An antibody Fv against the tRNA-binding arm of a valyl-tRNA synthetase

A helical surface that mixes acids, amides and small hydrophobic patches poses a chemical problem: a binder must cover the nonpolar carbon while replacing the water it strips from polar groups. The target here was such a protein, an Oceanospirillaceae protein containing the tRNA-binding arm domain of valyl-tRNA synthetase. All structures and binding effects described were predicted by computation rather than measured.

Target sequence: MSVTDHAQHITHLQAELARLDDEINRIANKLNNAGFINRVPAALIEKEQKKMAGFQKLQAQIQQKISQANSD

Starting Fv: VH: QVQLQQPGAELVKPGASVKLSCKASGYTFTSSYIHWVKQRPGRGLEWIGRIRPVSGYTKYNEKFKSKATLTVDKPSSTAYMQLSSLTSEDSAVYYCARRPSGPGFPLDYWGQGTTVTVSS VL: QAVVTQESALTTSPGETVTLTCRSSTGAVTVFNFANWVQEKPDHLFTGLIGGTSNRLPGVPARFSGSLIGNKAALTITGAQTEDEAIYFCALIAVNNGVFGGGTKLTVL

Here is the predicted structure of the unmutated complex.
């Protein structure tokens, strides 16, 4: 992998982190809204919480890939 | 060696505008958000807004929407905040802070701040 | 609009454990508020300590920990050191905004 391809790969991974930030932000907005929390069944709140946890897990995996790429 | 470099001071007249700079180094500028924060003695810290350098998209504290304008210059890795229609209420220290993408939304590295003094 | 409240000042001694708290006017602080803790030392030297309630940032000493206690975010310093004398701010990053507390001045005597 050339120096240019290496930099493009890291930039792509960073863009993926940012997209996941946006998904997490949308869910956190809902979960921090008292009107939403009080109107929505607990099962749907749990579904949103699980979705956010999945996105955070993906972010941790991507951060590990970026860390590994920078060490190489 | 992440650094956010800000000028130390700006002296400005009431009614004028000032454009504050925040030059980033030691990381990929487009990989993180830049947040701007106001500090006055006895008032703690006030969040002004943030900008996403890759897109230029901004979000502002409602209190500052008519006061502050955030921009970036990607080639120079520099974030800017313009403050308009300055009054004595705008005299403060202004910081830029980095928020890398990733869990927890940390504000990990901060500039040293620019002291803005608005005087007649 | 949320108001974030912190103790204005706390005094501790070297080797003691001290806990700083962060309360929101809008309700309990949860992991979904992504509480951040930032340290200010003299000459406007700001350093991030904790993000996302409990995530210690790289390079931050292990004596600093973040948690939720009751309805508040908390920063605990286990075995305070004289260099920990500083002002500590919490911030609740509610999605596309941030609200800072007024800061806690920690004195280590």

Residues are numbered sequentially along each chain, with H: marking the heavy chain, L: the light chain and no prefix the target. Initially, CDR-H3 lay against L17, D21, I24, N25 and Q59, while the light chain covered a stretch including A28, L31, N32 and M52. Each mutant was built from the working design, the best so far, and compared with it.

The first mutant, H:P106Y, replaced a CDR-H3 proline that had no stable contact with the target. Predicted binding improved, and this became the working design. The tyrosine made no stable contact either, but D21 changed partners. It lost H:S101 and H:F105 and gained a hydrogen bond from H:Y33, a salt bridge from H:R99 and packing from L:V95. The replacement probably acted indirectly, by resettling the loop.

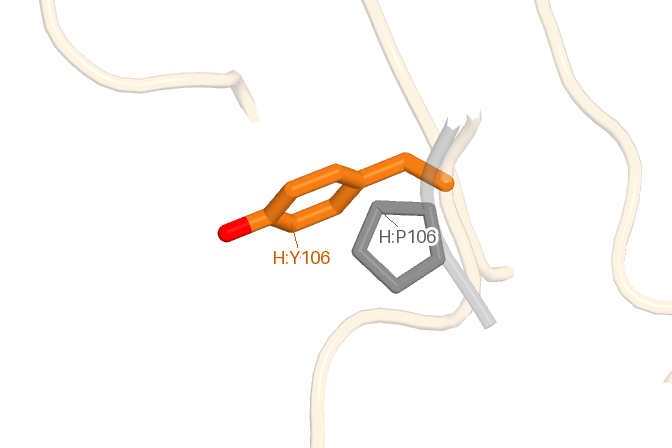
H:P106Y, with no target residue near enough to draw; close-ups show old side chains in gray, new ones in orange and target residues in blue. The close-ups each come from a single predicted structure, whose polar contacts are dashed; the text counts only contacts that most of the models share.

H:R52G and L:F34L came together, replacing an arginine salt-bridged to D22 and a phenylalanine packed against I24, A28 and M52. The modelled hold on the target loosened greatly, and no reliable binding arrangement emerged. Losing either the charge or the ring could have been responsible.

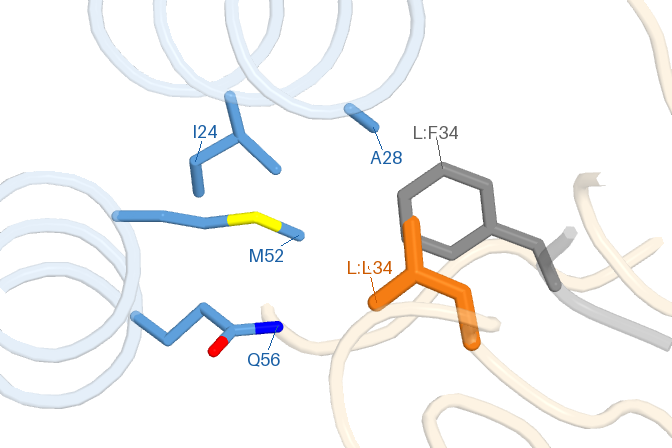
L:F34L with target residues I24, A28, M52 and Q56.

L:F32L replaced a CDR-L1 ring that touched A28, L31, Q49 and M52, at a position whose backbone hydrogen-bonded to N32. It left predicted binding about the same and was not adopted. Leucine kept every contact except Q49, suggesting that this patch did not require an aromatic ring.

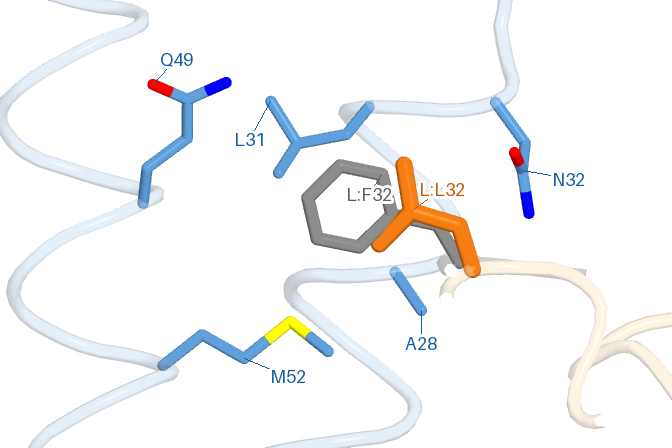
L:F32L with target residues A28, L31, N32, Q49 and M52.

L:T30V replaced a threonine that only grazed N32. The prediction placed it below the working design, with no dependable model of the complex. Valine has threonine's shape without its hydroxyl, so polarity may have mattered at this edge.

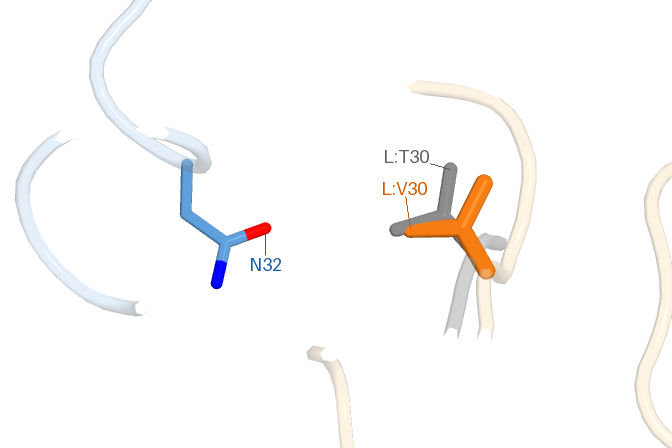
L:T30V beside target residue N32.

H:G102P replaced the CDR-H3 glycine whose backbone hydrogen-bonded to D21. Computed binding deteriorated sharply, and the Fv could not be placed with confidence. Proline lacks a backbone NH and restricts the chain's angles, either of which could have disrupted that bond.

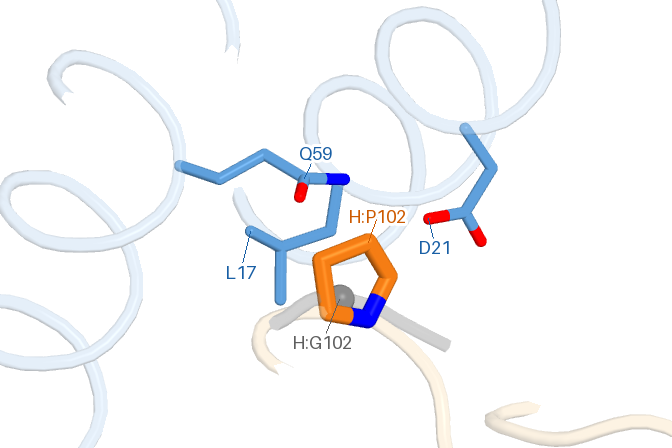
H:G102P laid onto the earlier design's pose, with L17, D21 and Q59.

H:G102H put histidine at the same D21-binding glycine. The predicted grip was far weaker, again without a credible complex. Histidine retains the NH, which pointed to crowding or backbone strain as a broader problem.

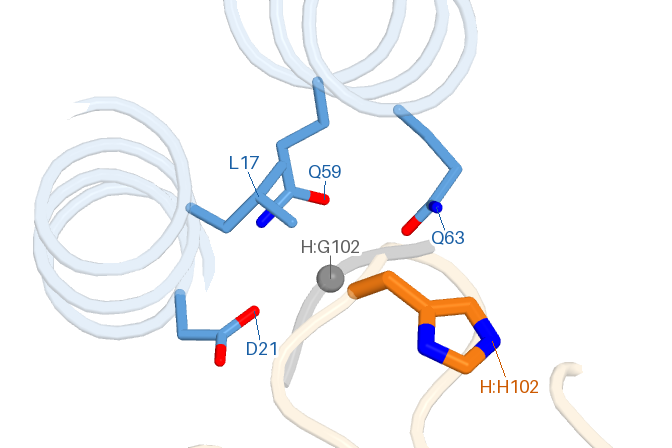
H:G102H laid onto the earlier design's pose, with L17, D21, Q59 and Q63.

H:G102Y gave that glycine position a larger ring. It lowered predicted binding steeply and yielded no trustworthy arrangement. The likeliest reading of all three replacements was that the loop needed glycine's small size or conformational freedom to approach D21.

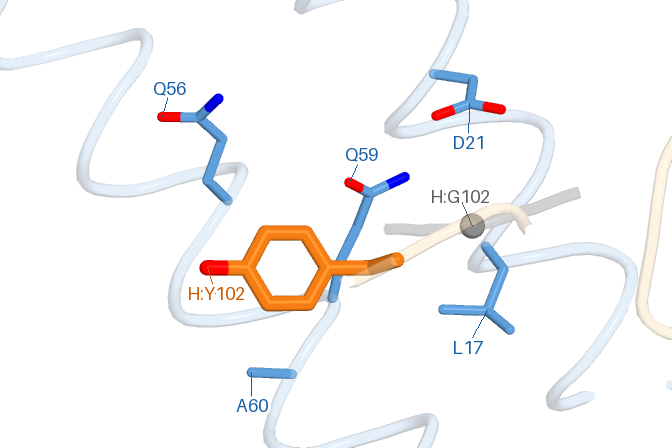
H:G102Y with target residues L17, D21, Q56, Q59 and A60.

L:T30Q returned to the threonine at the fringe of N32. It came out roughly level with the working design in predicted binding and was not kept. Glutamine made no lasting contact. L:F32 gained packing on N32 and L:N33 a hydrogen bond to it, while L:F34 lost M52 and L:V95 lost D21. Set beside valine, this suggested a preference for polarity over any particular contact.

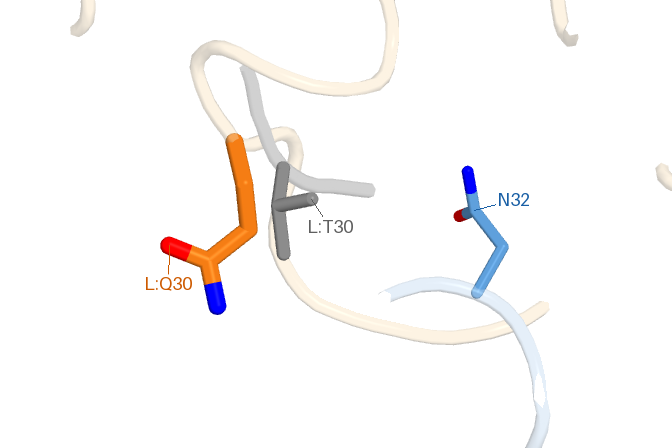
L:T30Q beside target residue N32.

H:Y33W replaced the CDR-H1 tyrosine that packed on D21 and hydrogen-bonded to it. Predicted binding declined, and the placement of the Fv became uncertain. Tryptophan can donate a hydrogen bond, but its bulkier ring probably could not reproduce tyrosine's geometry.

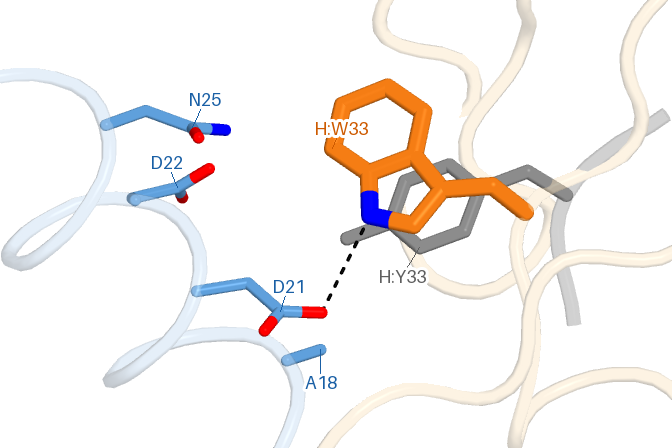
H:Y33W with target residues A18, D21, D22 and N25.

H:Y33Q exchanged the same D21 partner for a flexible amide. The computed hold slackened greatly, with no reliable complex. Since neither an alternative ring nor an alternative donor sufficed, the position appeared to need tyrosine's combination of ring and hydroxyl.

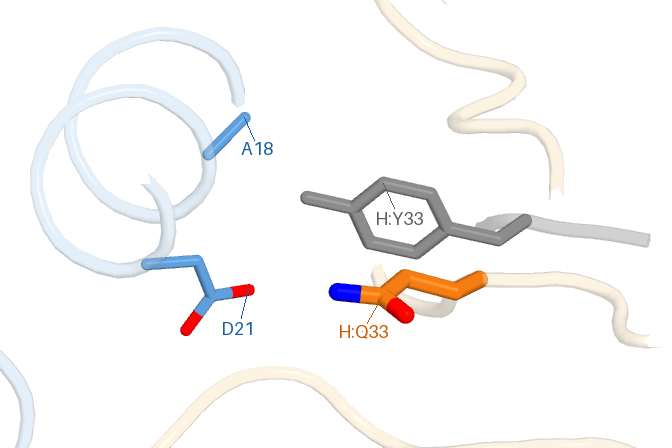
H:Y33Q with target residues A18 and D21.

H:R99H replaced the arginine salt-bridged to D21. It reduced expected binding severely and gave no convincing arrangement. Histidine is shorter and mostly uncharged at neutral pH, which probably made it a poor substitute near the carboxylate.

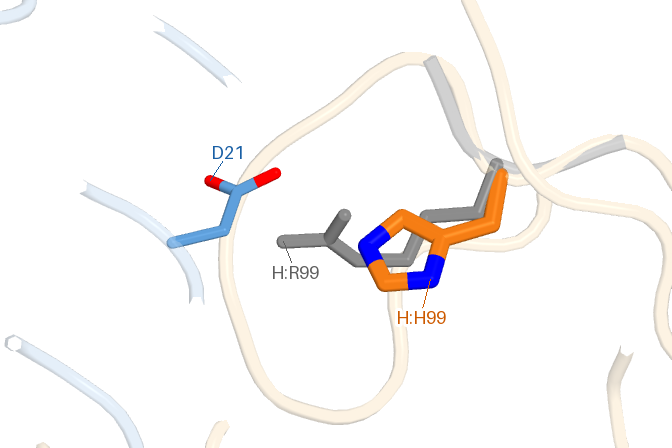
H:R99H laid onto the earlier design's pose, with D21.

H:S101I replaced a CDR-H3 serine that now rested against A18. The prediction put it above the working design, and it was carried forward. Isoleucine covered both L17 and A18, plausibly burying more of this hydrophobic patch. Elsewhere, H:R50 took over the D22 salt bridge from H:R52, which now packed on A18, and L:N33 hydrogen-bonded to N32. L:F34 lost A28, and L:V95 lost its packing on N25.

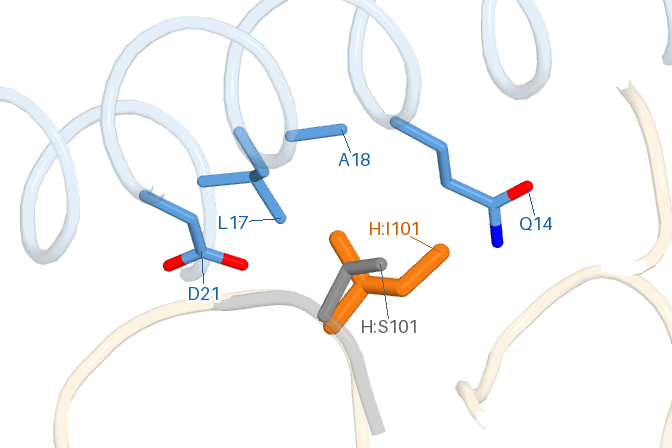
H:S101I with target residues Q14, L17, A18 and D21.

H:R99L put a hydrophobic side chain in place of the arginine paired with D21. Modelled binding fell sharply, leaving no well-defined complex. As with histidine, the loss of arginine's reach and charge was a plausible cause, though a role in supporting the loop was also possible.

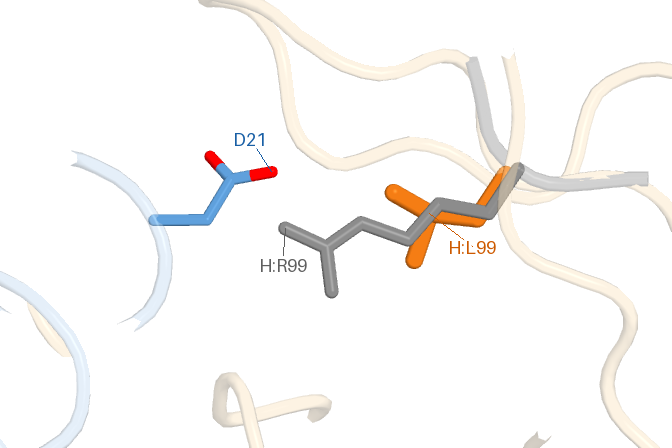
H:R99L laid onto the earlier design's pose, with D21.

H:S31D replaced a CDR-H1 serine that just brushed Q14. The predicted hold loosened, although the aspartate formed a hydrogen bond to Q14. The contacts did not explain this loss; perhaps an added negative charge was unwelcome near an acidic helix face.

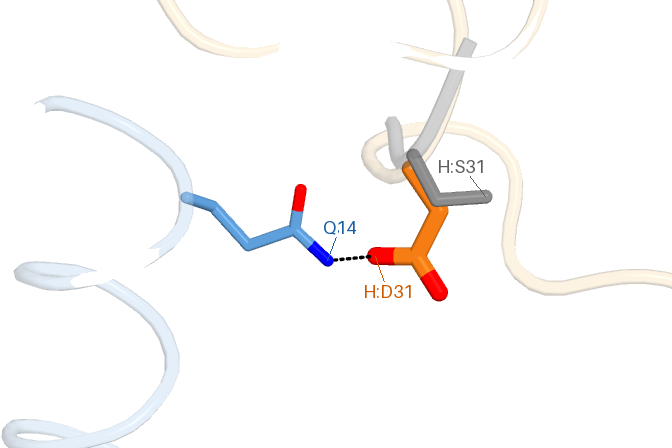
H:S31D beside target residue Q14.

H:F105Y and L:F32S were made together. The heavy-chain phenylalanine no longer had a stable target contact, while the light-chain one packed on L31, Q49 and M52 and bonded to N32 through its backbone. The pair raised predicted binding and became the working design.

H:Y105 packed on Q56 and hydrogen-bonded to Q59. L:S32 touched A28, L31 and M52, kept the backbone bond and added a second hydrogen bond to N32. L:V95 and L:N96 gained contacts with N25, while the salt bridges of H:R50 and H:R99 disappeared. Both new hydroxyls plausibly suited the target's amides, but neither replacement could be credited alone.

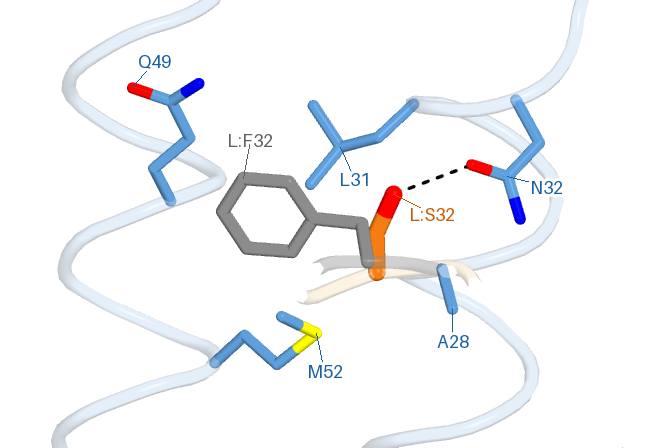
L:F32S with target residues A28, L31, N32, Q49 and M52.

H:R52M and H:Y105T replaced the arginine packed on A18 and the tyrosine engaging Q56 and Q59. This mutant fell far below the working design in predicted binding. Methionine still touched A18, but threonine had no stable contact. H:P103 lost Q63, L:S32 lost M52, and L:N96 lost its backbone bond to N25, although the H:R99 salt bridge and the packing of L:F34 on A28 returned. Threonine was probably too short to reach the glutamines, but losing the arginine may also have mattered.

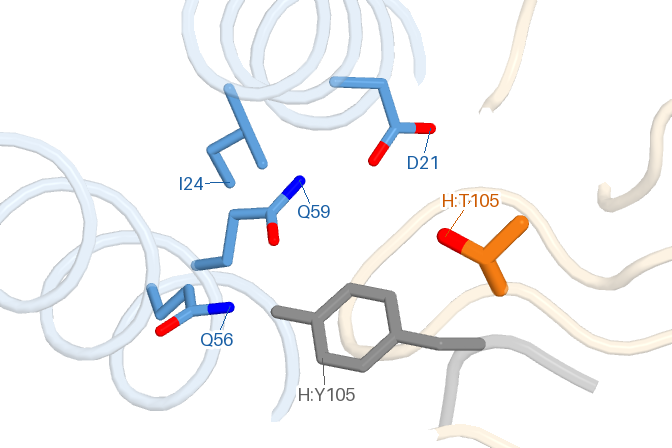
H:Y105T with target residues D21, I24, Q56 and Q59.

The best design overall carried H:S101I, H:F105Y, H:P106Y and L:F32S. Its predicted binding was far better than that of the starting Fv, and its interface was modelled with confidence.

Final Fv: VH: QVQLQQPGAELVKPGASVKLSCKASGYTFTSSYIHWVKQRPGRGLEWIGRIRPVSGYTKYNEKFKSKATLTVDKPSSTAYMQLSSLTSEDSAVYYCARRPIGPGYYLDYWGQGTTVTVSS VL: QAVVTQESALTTSPGETVTLTCRSSTGAVTVSNFANWVQEKPDHLFTGLIGGTSNRLPGVPARFSGSLIGNKAALTITGAQTEDEAIYFCALIAVNNGVFGGGTKLTVL

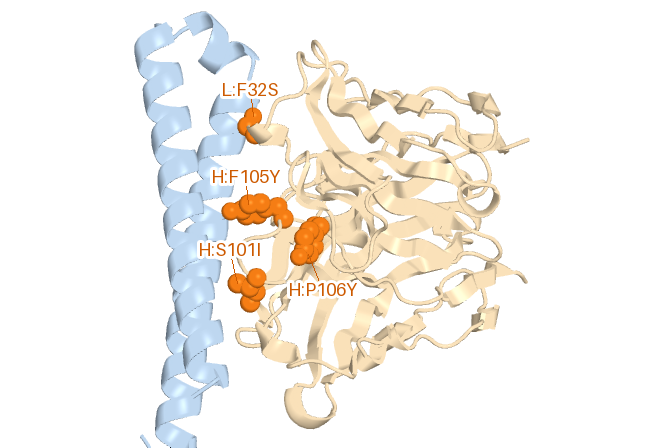
The final complex, with the target in pale blue, the binder in pale orange and side chains changed from the start as orange spheres.

The predictions favored an interface centered on D21, held by tyrosine at H:33 and the backbone of glycine at H:102. They also favored arginine at H:99, even though its salt bridge was absent from the best design. Around this center, they favored hydrophobic isoleucine at H:101 over L17 and A18, and tyrosine at H:106 as an apparently indirect support. Tyrosine at H:105 facing Q56 and Q59 and serine at L:32 facing N32 were favored as a pair. H:P103 on Q59 and Q63, L:F34 on I24, and L:V95, L:N96 and L:N97 along D21, D22, N25 and N29 completed the surface, along with H:R52 on A18.

The predictions argued against side chains at H:102, substitutes for H:Y33 or H:R99, valine at L:30 and aspartate at H:31. Both double mutants lacking H:R52 fared badly, making its retention prudent, though it was never tested alone. An added hydrogen bond or salt bridge did not by itself ensure better predicted binding.